Student: Which residue stands out at this site?

Tutor: An arginine in a loop between helices of the target, an anti-sigma factor antagonist from Anaerosporomusa subterranea. All structures and outcomes here are computed, with no binding measured.

Student: The target sequence is: MNGNLRVEGEQVVLTVGGDFQGRNAADVRDALIECLQNGHHSIVVDLTDVSAINATGLGVLISIQQRLESLDGKLSLQGVNNSLKQVFERTRLCQTFGI

Our starting nanobody is: QVQLVESGGGLVQAGGSLRLSCAASGFTFSLNIMHWYRQAPGKEREWVAAIFIGSGSTHYADSVKGRFTISRDNAKNTVYLQMNSLKPEDTAVYYCNVTSISDDGELYDYWGQGTQVTVSS

Structure prediction before any mutation:
């Protein structure tokens, strides 16, 4: 997994360690699913080191958010730079992820 | 190439219902986000709802939650907006939009020409 996972109070923070696409997106999805299976329903994905996201990466975030919403949980993002924010703005996902 | 054609608009009494359709042609569904937008006279175009074609995940503007439902029929390459409990404030031209995201992370937008919805009191 290209990233770090840590627990901060009631939240789990996953830092993505590379651009959010391809195999890295699949690895992030698997890590998030494991968090859900371990009972973590408040999750932060830190995108500080991420400069690019593609269709695969965005799809991961959307599917995990949908699962968390059904569990009264929350997925939020931090560290979103201007180029990434344009993706979330044009797809109307800023409010969904708290950015 | 890519074409989006809206239909189903019309005149309806407050409290009534309409179902809008957006037929897509010129590409197959992949990781595409279909949106409905609306624009009332003298106002800015406003986002209404979205559906991610692959996952089926849906999102709504607060002003329409609980009243509008976006859905899809991938076999027909068609997206729908079921509008219930209509209010005069819902009067607008409704536009279908597709946002496509490539493997390189590029965003492309395609727009339909719009369909008029008029809600009378």
């Amino acid at each position: 997994m290209n990233g770090n996972l840590r627990v901060e109070g009631e939240q789990v923070v996953l830092t993505v360690g590379g651009d959010f696409q391809g195999r890295n997106a699949a690895d992030v999805r698997d890590a998030l699913i494991e968090c859900l299976q371990n009972g973590h329903h408040s999750i932060v994905v830190d995108l500080t080191d991420v400069s690019a996201i593609n269709a695969t990466g965005l799809g991961v975030l959307i599917s995990i958010q949908q699962r968390l919403e059904s569990l009264d949980g929350k997925l939020s993002l931090q560290g979103v730079n201007n180029s990434l924010k344009q993706v979330f703005e044009r797809t109307r996902l800023c409010q969904t992820f708290g950015i | 190439q890519v074409q989006l054609v809206e239909s189903g608009g019309g005149l309806v009494q407050a409290g009534g219902s309409l179902r809008l359709s957006c037929a897509a042609s010129g590409f197959t569904f992949s990781l595409n986000i279909m949106h409905w937008y609306r624009q009332a006279p003298g106002k800015e175009r406003e986002w209404v709802a979205a559906i991610f074609i692959g996952s089926g995940s849906t999102h709504y503007a607060d002003s329409v939650k609980g009243r509008f439902t976006i859905s899809r029929d991938n076999a027909k390459n068609t997206v729908y907006l079921q509008m219930n409990s209509l209010k005069p404030e819902d009067t607008a031209v409704y536009y279908c939009n597709v946002t496509s995201i490539s493997d390189d992370g590029e965003l492309y937008d395609y727009w339909g020409q719009g369909t008029q919805v008029t809600v009378s009191s």

Numbering sequentially along each chain, how do they meet?

Tutor: That arginine, target R92, lies against binder H35, Y37 and W47. The binder's CDR1 reaches target A55 and T91, CDR2 covers target I62 and L93, and CDR3 spans from target N54 to R90.

Student: Round 1 makes the replacements F52Y, S102V and G105Y. Is predicted binding worse than at the start?

Tutor: Yes, it is worse, with no reliable placement. Binder F52 rested against target I62 and L93, where a hydroxyl may be unwelcome, but the two CDR3 changes could equally be responsible.

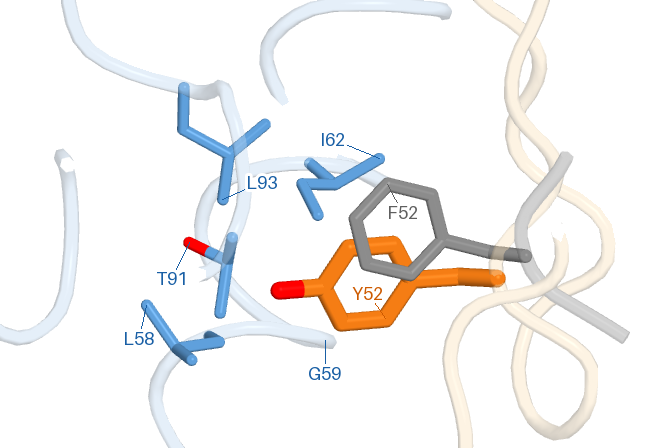
F52Y near target I62 and L93, with the old side chain gray, the new one orange and target residues blue. These views use one predicted model apiece and draw its polar contacts as dashes; a bond that most other predictions lack is treated as absent in the text.

Student: Can F52Y with L107D out-bind the starting design in the prediction?

Tutor: No, it falls short, and its position is uncertain. Binder L107 lay against target V87 and R90. Aspartate gives up that nonpolar surface, though F52Y confounds the comparison.

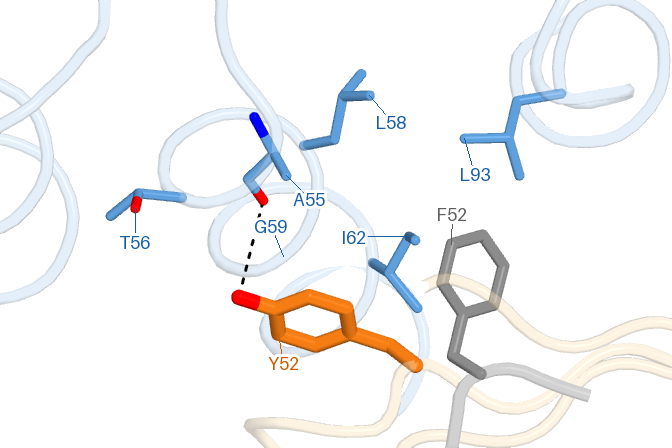
F52Y beside target L58, I62 and L93.

Student: Does predicted binding get worse or better with S57A, L107E and D109Y?

Tutor: Worse, most likely, and no clear pose emerges. Binder S57 only grazed the target. The other replacements remove the leucine and D109's salt bridge to target R90, both plausible losses.

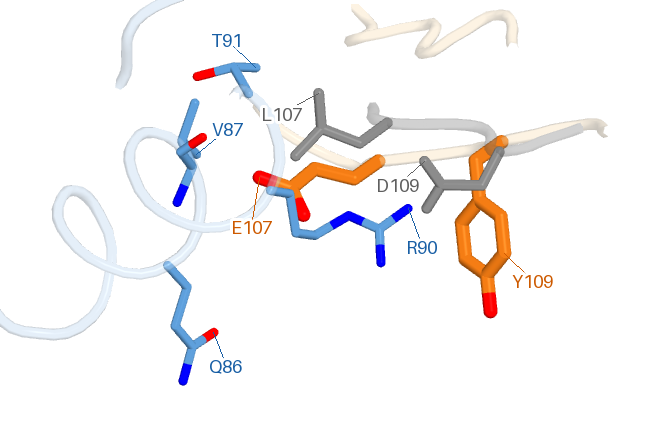
L107E and D109Y near target V87 and R90.

Student: Are I101A and D103S together predicted to be worse?

Tutor: Yes, and the docking is unsettled. Binder I101 leaned on target N54 and A55, while D103 made a backbone hydrogen bond with N54. Alanine may leave a gap, but its effect isn't isolated.

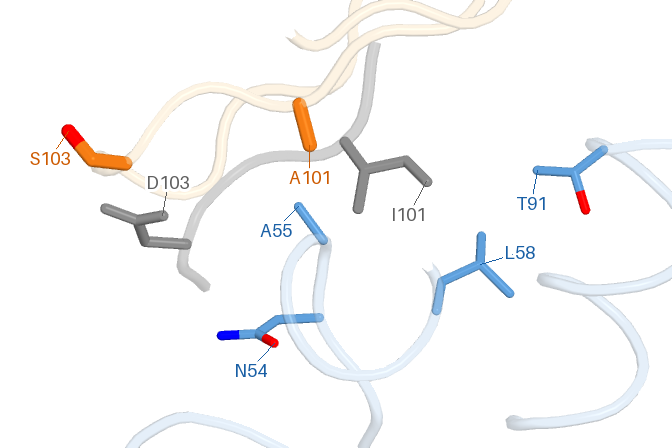
I101A and D103S laid onto the earlier pose, by target N54 and A55.

Student: Can S57K alone out-bind the start?

Tutor: No, it is predicted to fall short, without a dependable pose. The serine just brushed target I62 and Q66, so the contacts don't explain this.

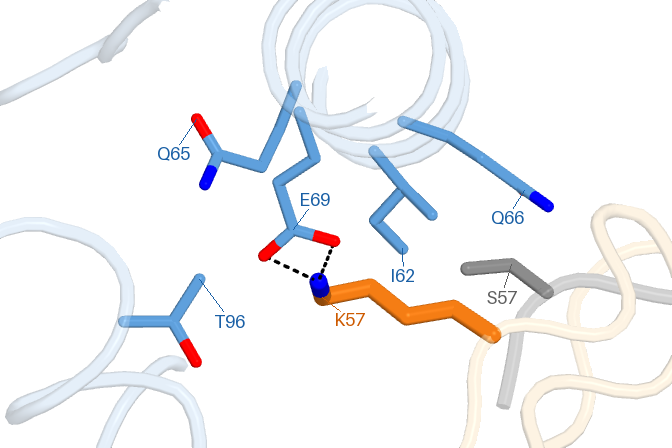
S57K near target I62, Q66 and E69.

Student: Is binding expected to get worse or better with L31K and T99E?

Tutor: Worse, most likely, with the binder's placement unresolved. Binder L31 touched target A55, and T99 skimmed target R90 and T91. Either new charge might be costly to bury.

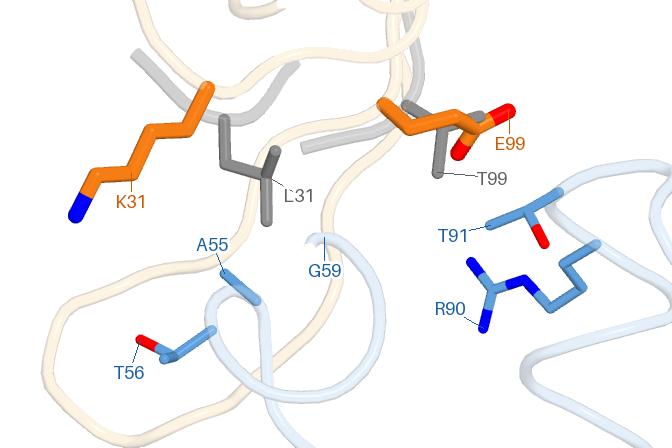
L31K and T99E laid onto the earlier pose, near target A55, R90 and T91.

Student: Is I101Y worse at binding in the model?

Tutor: Yes, it is worse, and no trustworthy arrangement appears. The space the isoleucine occupied beside target N54 and A55 may be too tight for an aromatic ring.

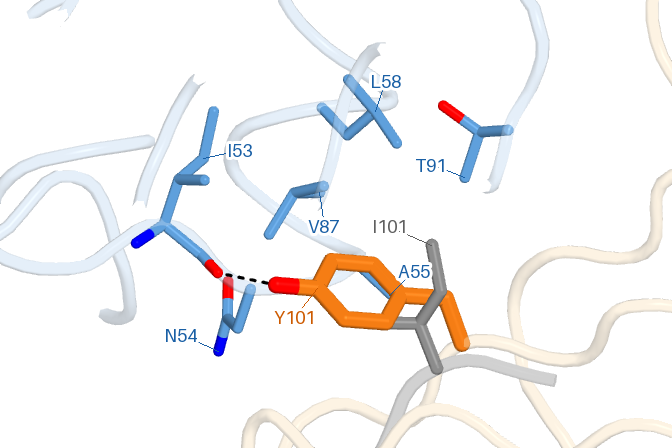
I101Y among target N54, A55 and L58.

Student: Can round 8, with L31I, I101L and S102D, out-bind the start?

Tutor: Yes, it is predicted to, and it becomes the working design. Binder I31 keeps the contact with target A55. L101 retains target N54 and A55 and also reaches L58, perhaps because leucine branches farther out. D102 forms a backbone-to-backbone hydrogen bond with A55, which serine only grazed. Binder T99 gains contact with target R90, while H35 and Y37 lose some packing. No single replacement can claim the gain.

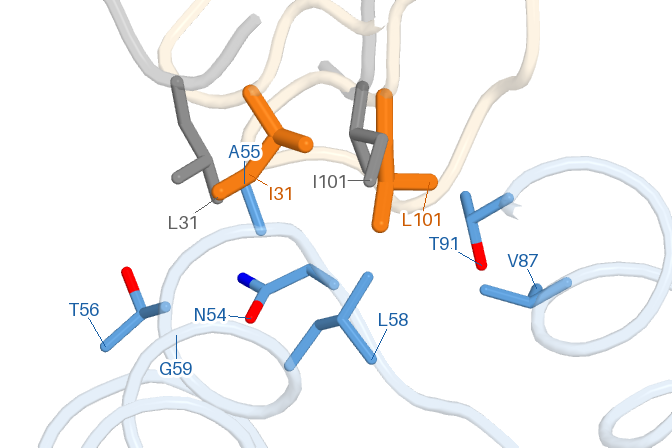
I101L and L31I around target N54, A55 and L58.

Student: Against that working design, do S55R, G105W and D109E make predicted binding worse or better?

Tutor: Much worse, most likely, with no firm pose. Binder G105 sat close to target I53 and N54, where tryptophan may not fit. Lengthening D109 could also disturb its salt bridge, and S55 had only light contact with target Q66.

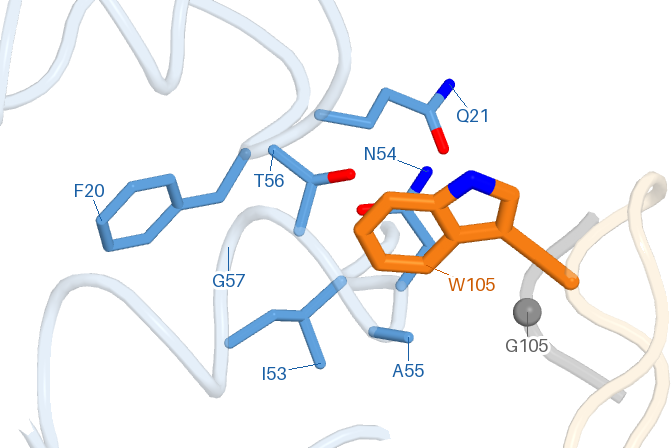
G105W laid onto the earlier pose, near target I53 and N54.

Student: Is S100N predicted to be worse than the working design?

Tutor: Yes, and its pose is doubtful. Binder S100 had no lasting contact with the target, so an effect on CDR3's shape is only a guess.

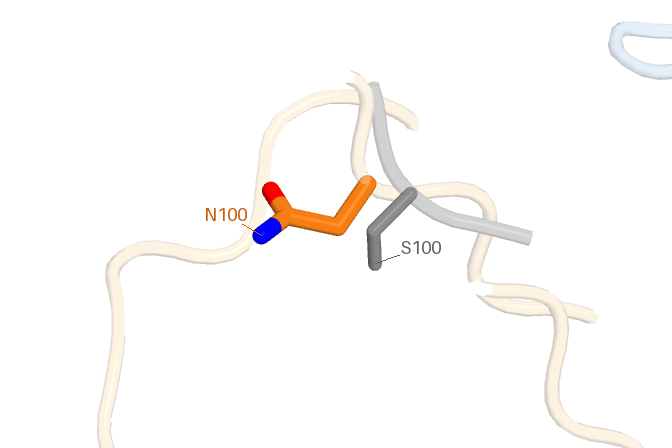
S100N, with no target residue close enough to draw.

Student: Can D104T, G105Y and L107N out-bind the working design?

Tutor: No, they fall far short in the prediction, which finds no convincing placement. Binder D104 and G105 were at the fringe of target N54. Again the glycine gains bulk and the leucine beside target V87 turns polar, and either could hurt.

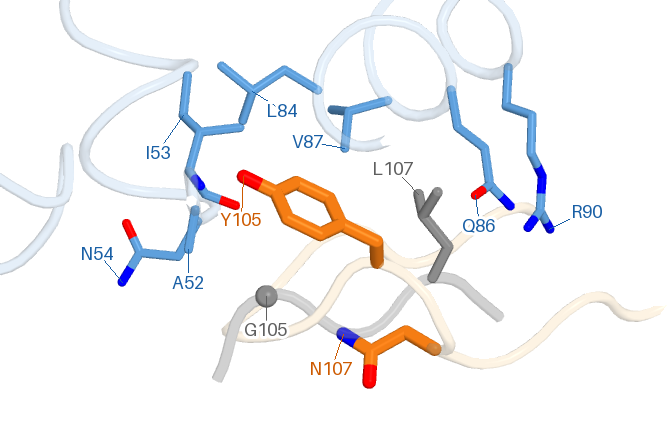
G105Y and L107N laid onto the earlier pose, near target N54, V87 and R90.

Student: Does modelled binding get worse or better with F52L and S57R?

Tutor: Better, most likely, and both carry forward. Binder R57 forms a salt bridge with target E69, which serine could not. L52 keeps target I62 but gives up T91 and L93, while binder I31 gains target L58 and I62, and binder I33 gains target R92. Since lysine at 57 did poorly, charge alone seems insufficient. Arginine's longer reach may matter, as may the accompanying F52L.

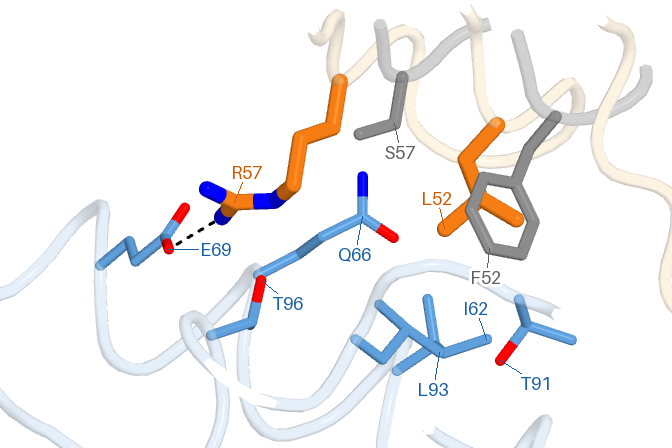
F52L and S57R near target I62, E69 and L93.

Student: Are G105F, Y108R and D109T expected to bind worse than this working design?

Tutor: Yes, far worse, with no stable placement. Besides enlarging the glycine, they remove the binder's salt bridge to target R90 and put a positive charge near it at 108, where repulsion is plausible.

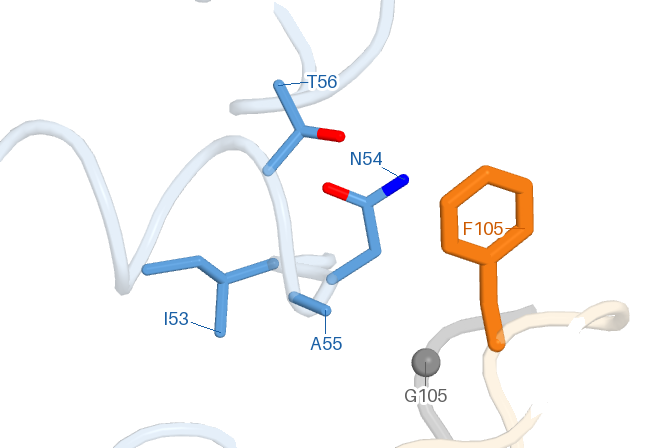
G105F laid onto the earlier pose, beside target I53 and N54.

Student: Can S30G out-bind the working design?

Tutor: Yes, by prediction it can, so it is kept. Serine and glycine alike only brush target A55, leaving the gain unexplained by contacts. Glycine may let CDR1 bend more comfortably.

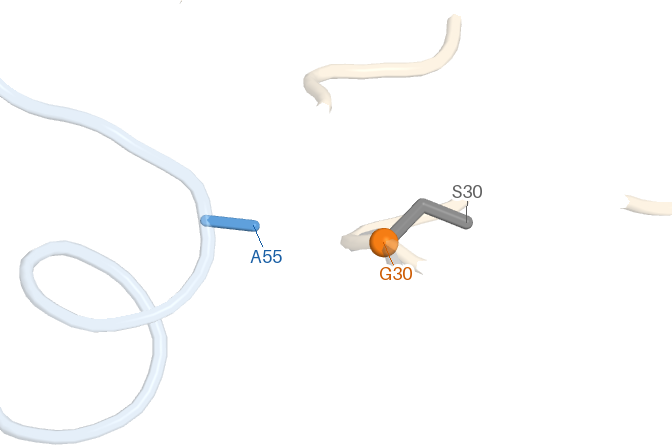
S30G beside target A55.

Student: With R57K and L107Q, is predicted binding worse or better?

Tutor: Much worse, most likely, and the pose becomes unreliable. Binder R57 paired with target E69 and rested on T96, which lysine may not reproduce. Glutamine also puts a polar group beside target V87, so the blame can't be divided.

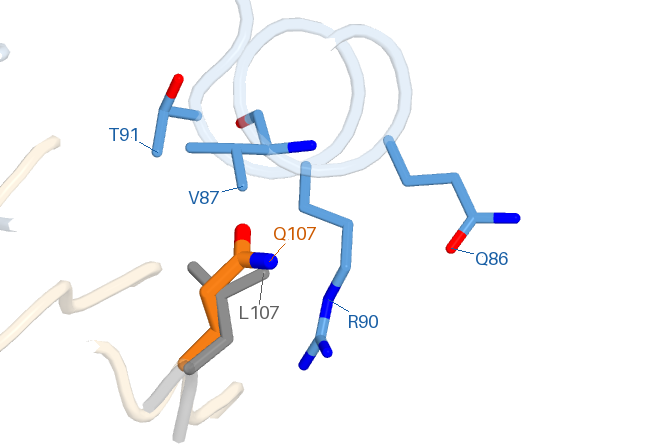
L107Q near target V87, R90 and T91.

Student: Is the variant with L52I, H59S and Y108L worse?

Tutor: No, it is predicted to be about equivalent, so the working design stays. Binder residue 52 shifts from target I62 to L93. S59 loses histidine's hydrogen bond to the backbone of target R92, and 108 loses its faint touch on target R90. Binder I31 and I33 also shed contacts, so these interactions may be dispensable or offset.

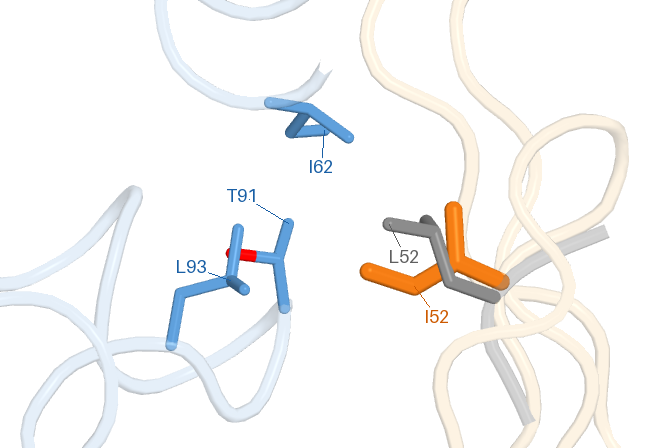
L52I between target I62 and L93.

Student: Can M34V, S55V and L107F out-bind the working design in the model?

Tutor: Yes, they can, and all three are kept. Binder F107 holds target V87 and R90 and extends to T91, while V55 adds target I62 to its contact with Q66. Both plausibly help by covering more nonpolar surface. Binder residue 34 stays off the interface. The gain comes despite binder I31 and L52 leaving target I62, and binder T99 loosening from target R90.

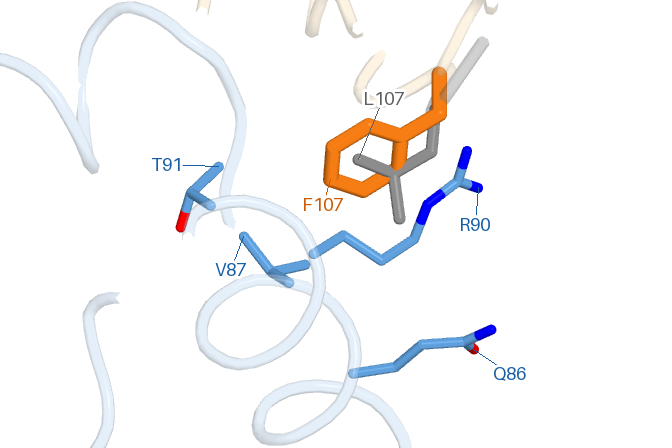
L107F against target V87, R90 and T91.

Student: Do I33S and D103Q make expected binding worse or better?

Tutor: Far worse, most likely, with no credible pose. Binder I33 lay against target T91 and R92, and D103 hydrogen-bonded with target N54 and with T56's side chain and backbone. Serine offers less surface, and the longer, neutral glutamine may miss T56.

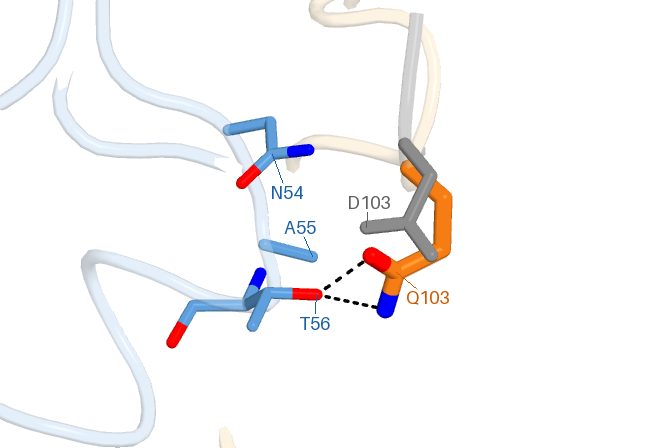
D103Q near target N54, A55 and T56.

Student: Are G30R and T99V predicted to be worse than the working design?

Tutor: Yes, far worse, so neither is kept. Binder R30 gains a hydrogen bond to target T56, and L52 regains target I62. However, binder D103 loses its bond to T56's backbone, I31 leaves target L58, and H59 loses packing against target R92. V99 only skims target R90, as threonine did. The arginine may disturb its neighbors, though T99V could contribute.

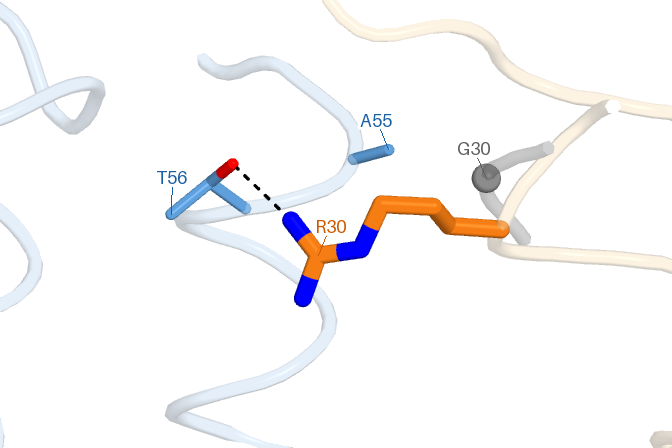
G30R near target A55 and T56.

Student: Which design is best overall?

Tutor: The one from round 17, carrying S30G, L31I, M34V, F52L, S55V, S57R, I101L, S102D and L107F. It is predicted to bind far better than the start, with moderate confidence in the interface.

Its sequence is: QVQLVESGGGLVQAGGSLRLSCAASGFTFGINIVHWYRQAPGKEREWVAAILIGVGRTHYADSVKGRFTISRDNAKNTVYLQMNSLKPEDTAVYYCNVTSLDDDGEFYDYWGQGTQVTVSS

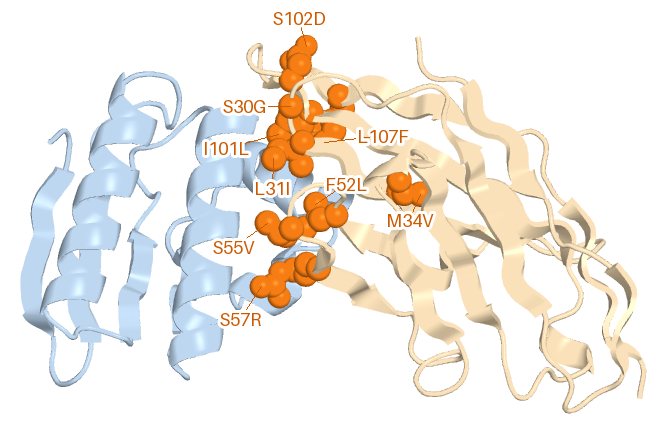
The final complex, target pale blue and binder pale orange, with side chains that differ from the start as orange spheres.

Student: So what does this target want from a binder?

Tutor: The predictions favor nonpolar contacts bordered by well-placed polar ones. Binder I31 and L101 supply aliphatic side chains for target A55 and L58, binder L52 and V55 for target L93 and I62, and binder F107 a ring for target V87, R90 and T91. Binder I33, H35, Y37, W47 and H59 surround target R92, although H59 looks replaceable.

The favored polar partners are binder R57 for target E69, binder D109 for target R90, and binder D102 and D103 for the target's N54 to T56 stretch. Glycine suits binder position 30.

As single replacements, the predictions disfavor S57K, S100N and I101Y. They also suggest avoiding polar residues at binder position 107, aromatics at 105, tyrosine at 52, and replacements of D103 or D109, though those warnings rest on combined changes.